Nanobody edits against plasmid maintenance system killer protein

The target was the bacterial plasmid maintenance system killer protein: MIVSFNGKIVKDIWETNSSKSLPKELWIRSKALLTIMHSTSELNDLKIKGESPNIRLHKLKGDRKKYWSVTIKLPWAITFQFRNGEFSQVKIENYHRG

The starting binder was a nanobody, numbered sequentially along its chain: EVQLLESGGGEVQPGGSLRLSCAASGFTFSDYSMSWYRQAPGKQREWVSTILPRGVTIYAESVKGRFTISRDNAKNTLYLQMSSLRAEDTAVYYCAKDKEFGFFSFDEENFYWGQGTLVTVKP

Co-folded model of the target and the binder:
């Protein structure tokens, strides 16, 4: 279950299925990911089978080590905290890779 | 070889119901997300519903509350129960298996597709 959002992009997708800042091709996919997060208490439901580990669920490092990330499509991701079956501080952001 | 075979389509009156089936083979069915898509004449193929391996379900807004996706892992079969059917639900319905990203890819290149089954809701 999602208990809180962070930022305008994710709120616009959640509330209106659209965003001025997110490419239009990613709107449906982003809403689908958010809907899964709201409908589950299990992180493993966000596990995406594929060839590249960089586009799957992973924990962030450093000062964001309380956060997880799931890739929508590079460079875009959903970041969040997860505790007691709840998703919090859910944010859609541009995720630059090094 | 991945094979997907849809069935259960037909003609129905507005407000009616149909149940679609998709027999799957050539992969470990229980490990994968499965989806329904549809294509109306002259329109692009659109996503209808997805079910995750652990049973979480998601729906397009246009069908939410009227359609129910389900799976039977023992029979390797995906289902779509359609109710309160409307003329705008007329389409060829496709079963789909995602190649790489589970249910999150909407590009046709990322799916294995069935042949489709036609649903016609009479005017």
């Amino acid at each position: 279950m999602i208990v809180s959002f962070n930022g305008k992009i994710v709120k616009d997708i959640w509330e209106t299925n659209s965003s001025k800042s997110l490419p239009k091709e990613l709107w449906i996919r982003s809403k689908a990911l958010l809907t899964i997060m709201h409908s589950t208490s299990e992180l493993n439901d966000l596990k995406i089978k594929g060839e590249s580990p960089n586009i799957r669920l992973h924990k962030l490092k450093g000062d964001r080590k309380k956060y997880w990330s799931v890739t929508i499509k590079l460079p875009w991701a959903i970041t969040f905290q997860f505790r007691n079956g709840e998703f919090s501080q859910v944010k859609i952001e541009n995720y630059h890779r090094g | 070889e991945v094979q997907l075979l849809e069935s259960g389509g037909g003609e129905v009156q507005p407000g009616g119901s149909l149940r679609l089936s998709c027999a799957a083979s050539g992969f470990t069915f229980s490990d994968y997300s499965m989806s329904w898509y549809r294509q109306a004449p002259g329109k692009q193929r659109e996503w209808v519903s997805t079910i995750l391996p652990r049973g979480v379900t998601i729906y397009a807004e246009s069908v939410k509350g009227r359609f129910t996706i389900s799976r039977d892992n023992a029979k390797n079969t995906l289902y779509l129960q359609m109710s309160s059917l409307r003329a705008e639900d007329t389409a060829v319905y496709y079963c789909a298996k995602d190649k790489e990203f589970g249910f999150f890819s909407f590009d046709e290149e990322n799916f294995y597709w069935g042949q489709g089954t036609l649903v016609t809701v009479k005017p």

All structures and outcomes here came from computed predictions, and none was measured.

The first candidate carried R54G in CDR2. Predicted affinity for the target worsened. Binder R54 had rested against target D45, and with glycine the model could not place the binder reliably. The edit removed a positive side chain beside an acidic one and probably loosened the loop, either of which could have mattered.

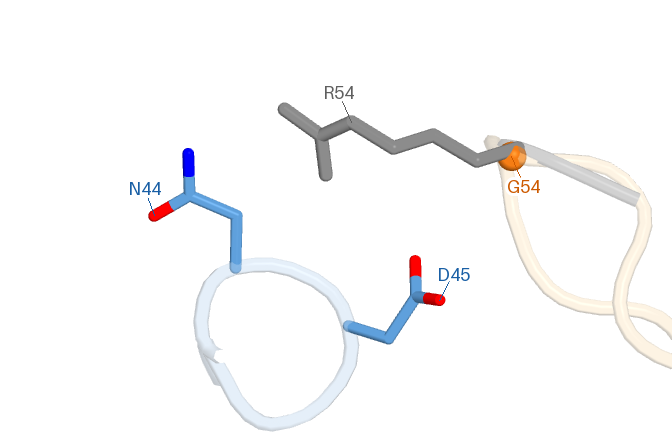
R54G overlaid on the incumbent's pose, with the old side chain in gray, the new residue in orange and target N44 and D45 in blue. The close-ups each come from a single predicted structure, whose polar contacts are dashed; the text follows the consensus of the predictions, so the two can differ.

Given F106Q in CDR3, predicted binding dropped below that of the incumbent, still the starting design. The phenylalanine had lain against target R29, whereas the glutamine variant had no dependable pose. An aromatic ring can cover an arginine's long side chain, a job that a small polar amide likely did poorly.

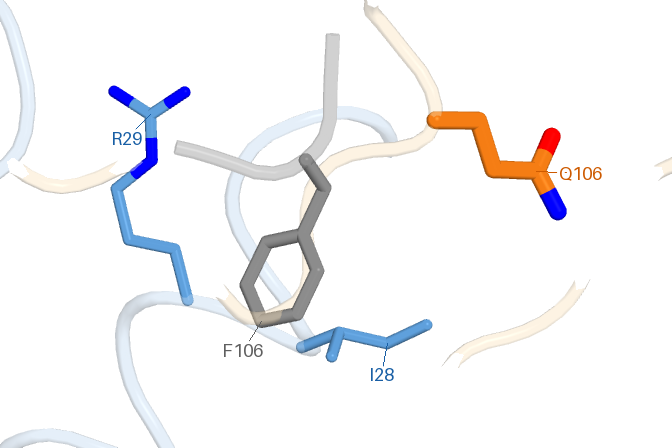
F106Q overlaid on the incumbent's pose, with target I28 and R29.

The next edit was F104T, also in CDR3. Relative to the incumbent, computed affinity was lowered. Neither residue at 104 touched the target consistently, although the pose moved and binder F106 picked up target A32. The contacts did not explain the loss.

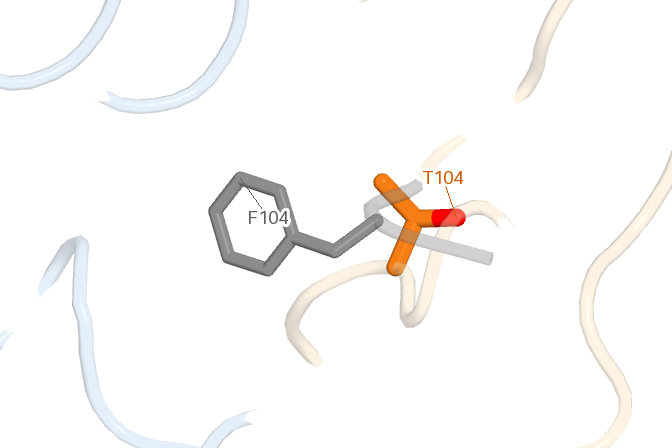
F104T with the incumbent overlaid on the new pose and no target residue near enough to draw.

Under V56I in CDR2 together with F104T, the modelled interface became weaker. Binder V56 had touched target I36, while I56 reached D45, and T104 formed a backbone hydrogen bond to target R29. Since F104T had already lost by itself, this pair said little about the isoleucine.

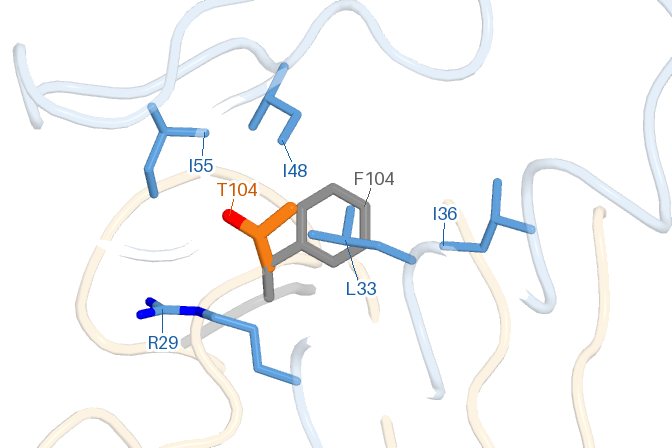
The F104T edit of the pair, with target R29, L33, I36, I48 and I55.

Relative to the incumbent, a candidate combining F103V and F104I in CDR3 was predicted to bind worse. Binder F103 had sat against target I36, F104 had lacked a stable partner, and the variant could not be positioned with confidence. Smaller branched side chains apparently could not stand in for the two rings, though the loss could not be assigned to either edit.

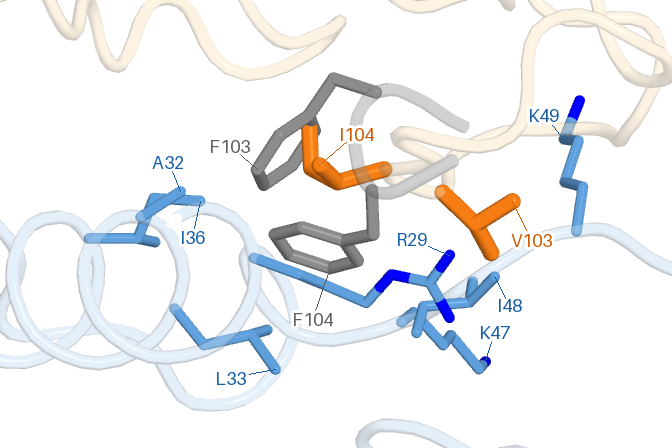
F103V and F104I overlaid on the incumbent's pose, with target R29, A32, L33, I36, K47, I48 and K49.

The effect of Y32E, in CDR1, on predicted binding was negative. The tyrosine had only grazed target K49. Glutamate might have been expected to pair with that lysine, but no trustworthy pose emerged. So light an original contact did not account for the result.

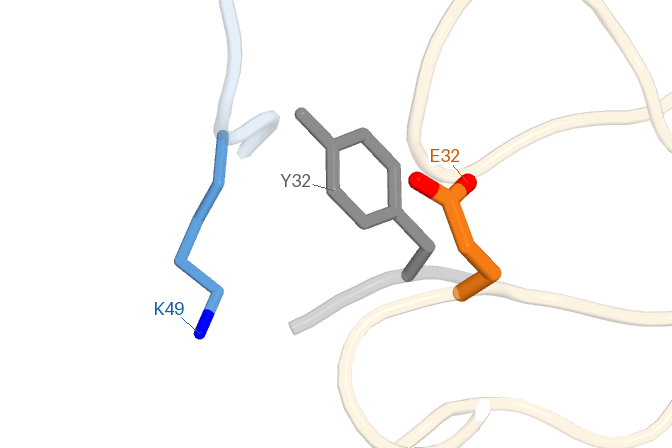
Y32E with target K49.

E100Q in CDR3 came next. Computed affinity for the target worsened. Binder E100 had brushed target K49 and G50, while glutamine kept no lasting contact. Removing the charge may have cost a weak attraction to the lysine without adding any packing in exchange.

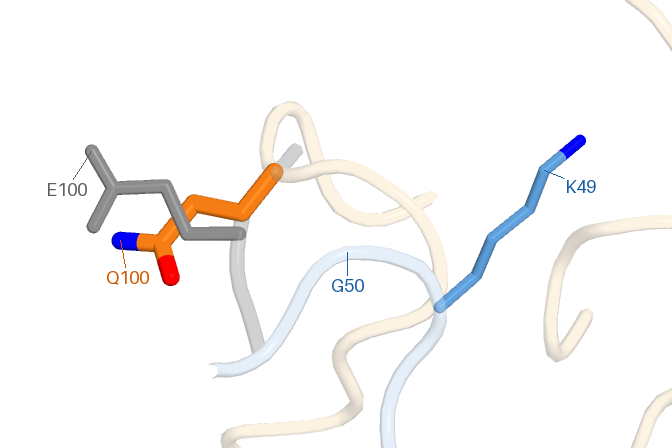
E100Q with target K49 and G50.

Modelled binding, given F106I, fell. The ring that had covered target R29 was gone, and the binder's placement became uncertain. Taken with F106Q, this suggested that hydrophobicity alone was insufficient at 106 and that a flat aromatic face mattered.

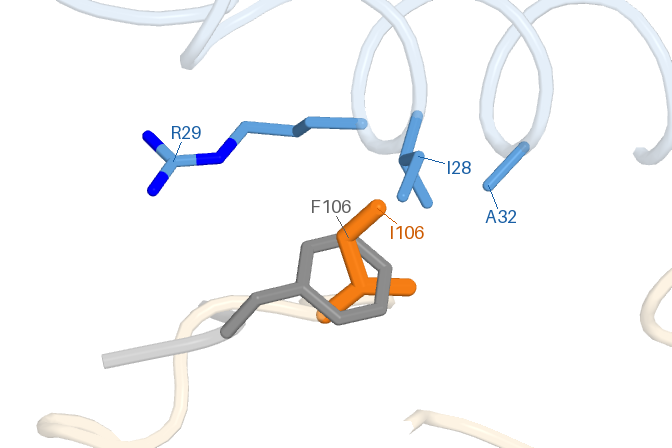
F106I overlaid on the incumbent's pose, with target I28, R29 and A32.

Another candidate carried V56H. Compared with the incumbent, its predicted affinity was lowered. Valine had made a nonpolar contact with target I36, and histidine left no convincing pose. A wider, more polar ring was plausibly a poor match for that aliphatic patch.

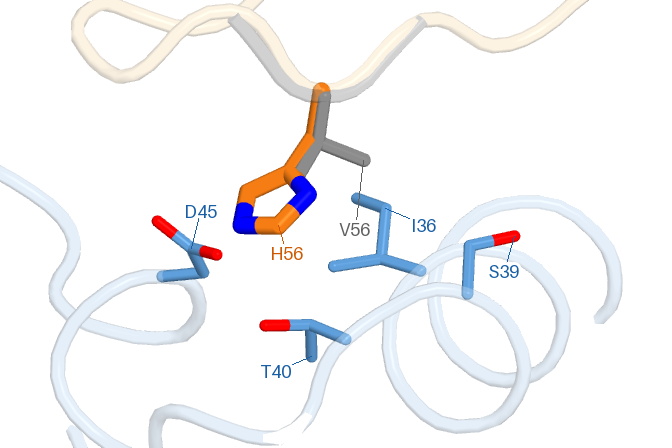
V56H overlaid on the incumbent's pose, with target I36, S39, T40 and D45.

Under E100Y and F101A together in CDR3, the predicted interface became stronger, and this candidate became the incumbent. Where E100 had skimmed target K49 and G50, Y100 lay against I48, E51 and S52. Binder F101 had contacted target I48 and I55, whereas A101 sat against K49 and hydrogen-bonded to it, backbone to backbone.

The pose also shifted. Binder F103 gained a main-chain hydrogen bond with target K47 and binder F106 reached target A32, while binder R54 lost touch with target D45. Moving the aromatic bulk one position along may have let CDR3 lie closer to the backbone of this target loop, but neither edit was tested alone.

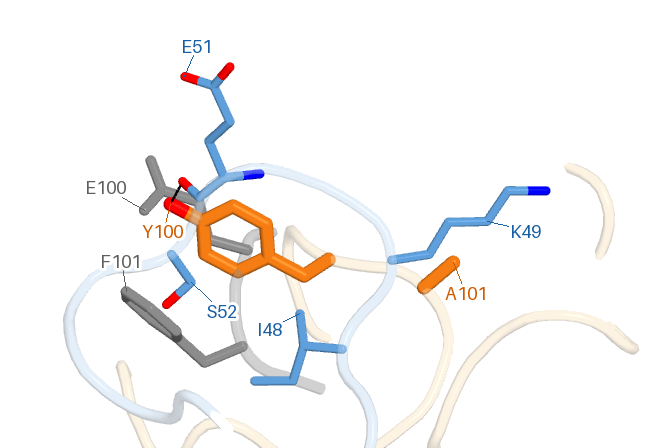
E100Y and F101A with the previous incumbent overlaid on the new pose, showing target I48, K49, E51 and S52.

Relative to the new incumbent, V56I alone was predicted to bind better, and it was carried forward. Valine had contacted target I36; the longer isoleucine reached target D45, and binder R54 returned to D45 as well. The extra carbon probably filled space while keeping the position aliphatic, as histidine had not. The earlier loss with V56I may therefore have come from F104T, although CDR3 had also changed in the meantime.

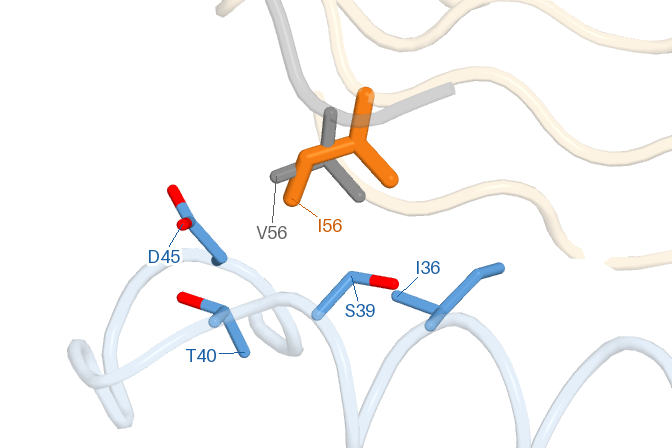
V56I with target I36, S39, T40 and D45.

The computed effect of F103W on binding was negative. In the incumbent, binder F103 occupied a largely hydrophobic pocket formed by target L33, I36, L46, K47, I48, I55 and V70. Tryptophan kept the main-chain hydrogen bond with K47 but no longer packed against K47 or I55. The larger ring system seemed to fit the pocket less well.

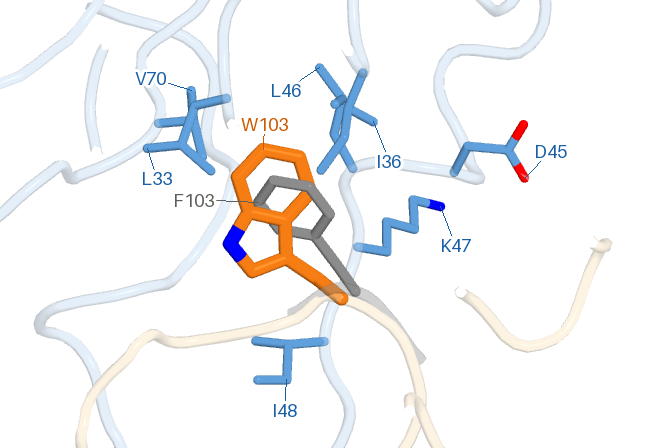
F103W with target L33, I36, D45, L46, K47, I48 and V70.

F103K followed. Predicted affinity for the target worsened greatly. Lysine hydrogen-bonded to the backbone of target L46 and stayed against K47 and I48, but gave up the phenylalanine's other packing and its main-chain bond with K47. Elsewhere, binder R54 met target E42 and binder F104 met target A32, while binder F106 lost a backbone hydrogen bond to target R29. Putting a charge among nonpolar side chains likely cost much more than the new contacts returned.

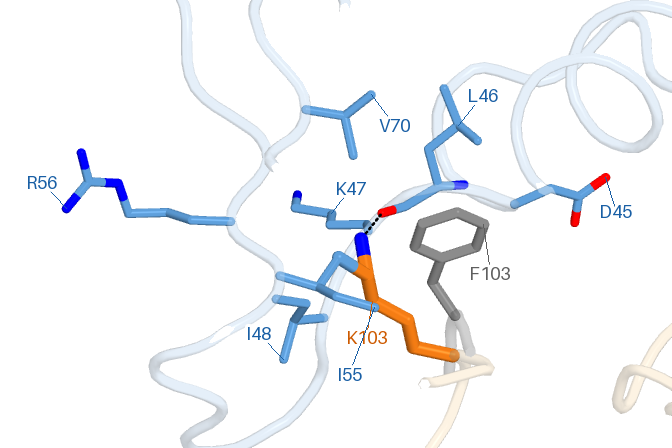
F103K with target D45, L46, K47, I48, I55, R56 and V70.

Given I58F in CDR2 along with F106Q, modelled binding dropped steeply. Binder I58 had rested on A32, T35 and I36 of a target helix, and binder F106 had covered target R29 and A32, with a backbone hydrogen bond to R29. The variant yielded no reliable pose. F106Q had already lost on the starting design, so any crowding of the helix by F58 remained conjecture.

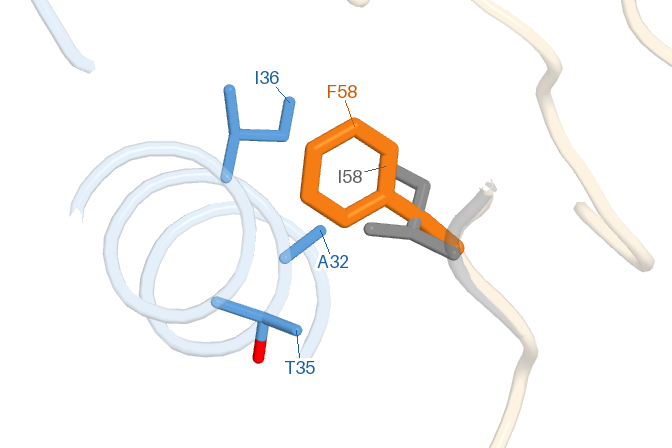
The I58F edit of the pair overlaid on the incumbent's pose, with target A32, T35 and I36.

The next candidate carried F106D. Against the incumbent, expected affinity was lowered by a wide margin. Aspartate formed a salt bridge with target R29 in place of the phenylalanine's packing and backbone hydrogen bond. Binder F104 moved onto target R29 and A32, and binder F103 lost both its packing and its main-chain bond with target K47. The charge pair apparently could not replace the ring, which may also have helped keep the rest of CDR3 seated.

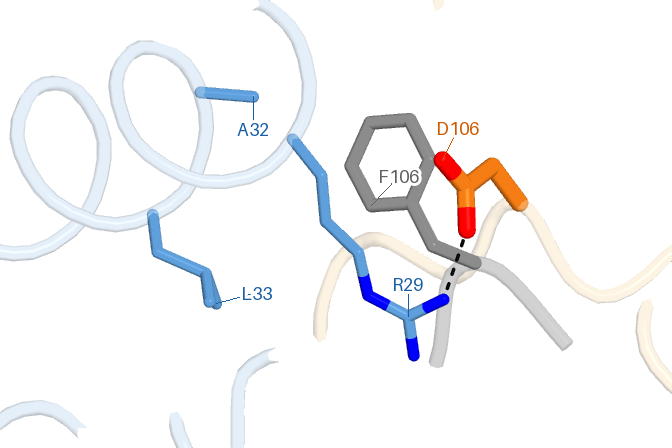
F106D with target R29, A32 and L33.

Under F103M, the modelled interface became much stronger, and the edit was kept. Methionine retained the phenylalanine's contacts with target I36, L46, K47, I48 and I55 and the main-chain bond with K47. It no longer touched L33 or V70, and binder I58 lost target A32, so the contacts alone did not explain the gain. One reading was that a flexible, unbranched, uncharged side chain adapted to the pocket better than rigid rings or lysine did.

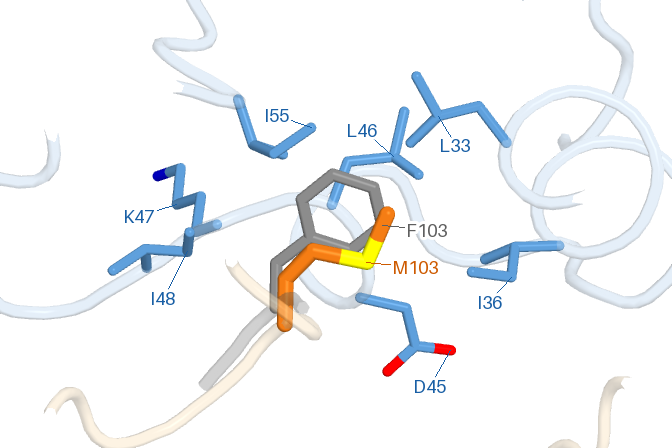
F103M with target L33, I36, D45, L46, K47, I48 and I55.

The best design carried V56I, E100Y, F101A and F103M, had a confidently modelled interface, and was predicted to bind far better than the start: EVQLLESGGGEVQPGGSLRLSCAASGFTFSDYSMSWYRQAPGKQREWVSTILPRGITIYAESVKGRFTISRDNAKNTLYLQMSSLRAEDTAVYYCAKDKYAGMFSFDEENFYWGQGTLVTVKP

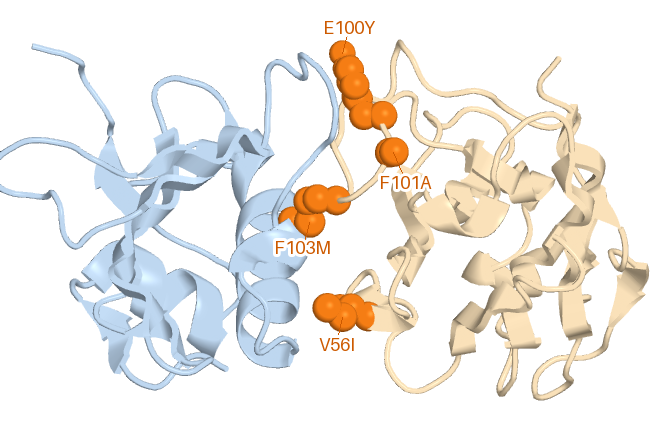
The final complex, with the target in pale blue, the binder in pale orange and the side chains changed by V56I, E100Y, F101A and F103M as orange spheres.

The predictions favored a binder whose CDR3 filled the target's hydrophobic pocket around I36, L46, I48 and I55 while pairing with the target backbone at K47 and K49. Methionine suited binder position 103 best, and tyrosine at 100 with alanine at 101 was favored as a pair. Position 106 preferred its aromatic ring, which ended up against target R29, A32, L33 and I55. Beside it, binder S105 made a backbone hydrogen bond to target N54, and binder D107 touched target P53.

In CDR2, the predictions favored arginine at 54, which finished in a salt bridge with target D45, and isoleucine at 56, which spanned target I36, S39, T40 and D45. Binder L52 and I58 added aliphatic cover over target I36, while framework W47 and E61, never edited, met target I28 and N17 respectively.

The predictions argued against lysine or tryptophan at binder position 103, the non-aromatic replacements tried at 106, glycine at 54 and histidine at 56. They also disfavored Y32E, E100Q and F104T, so a residue with little or no target contact was not necessarily free to change. At 103 and 106, trading nonpolar packing for a new hydrogen bond or salt bridge came with large predicted losses.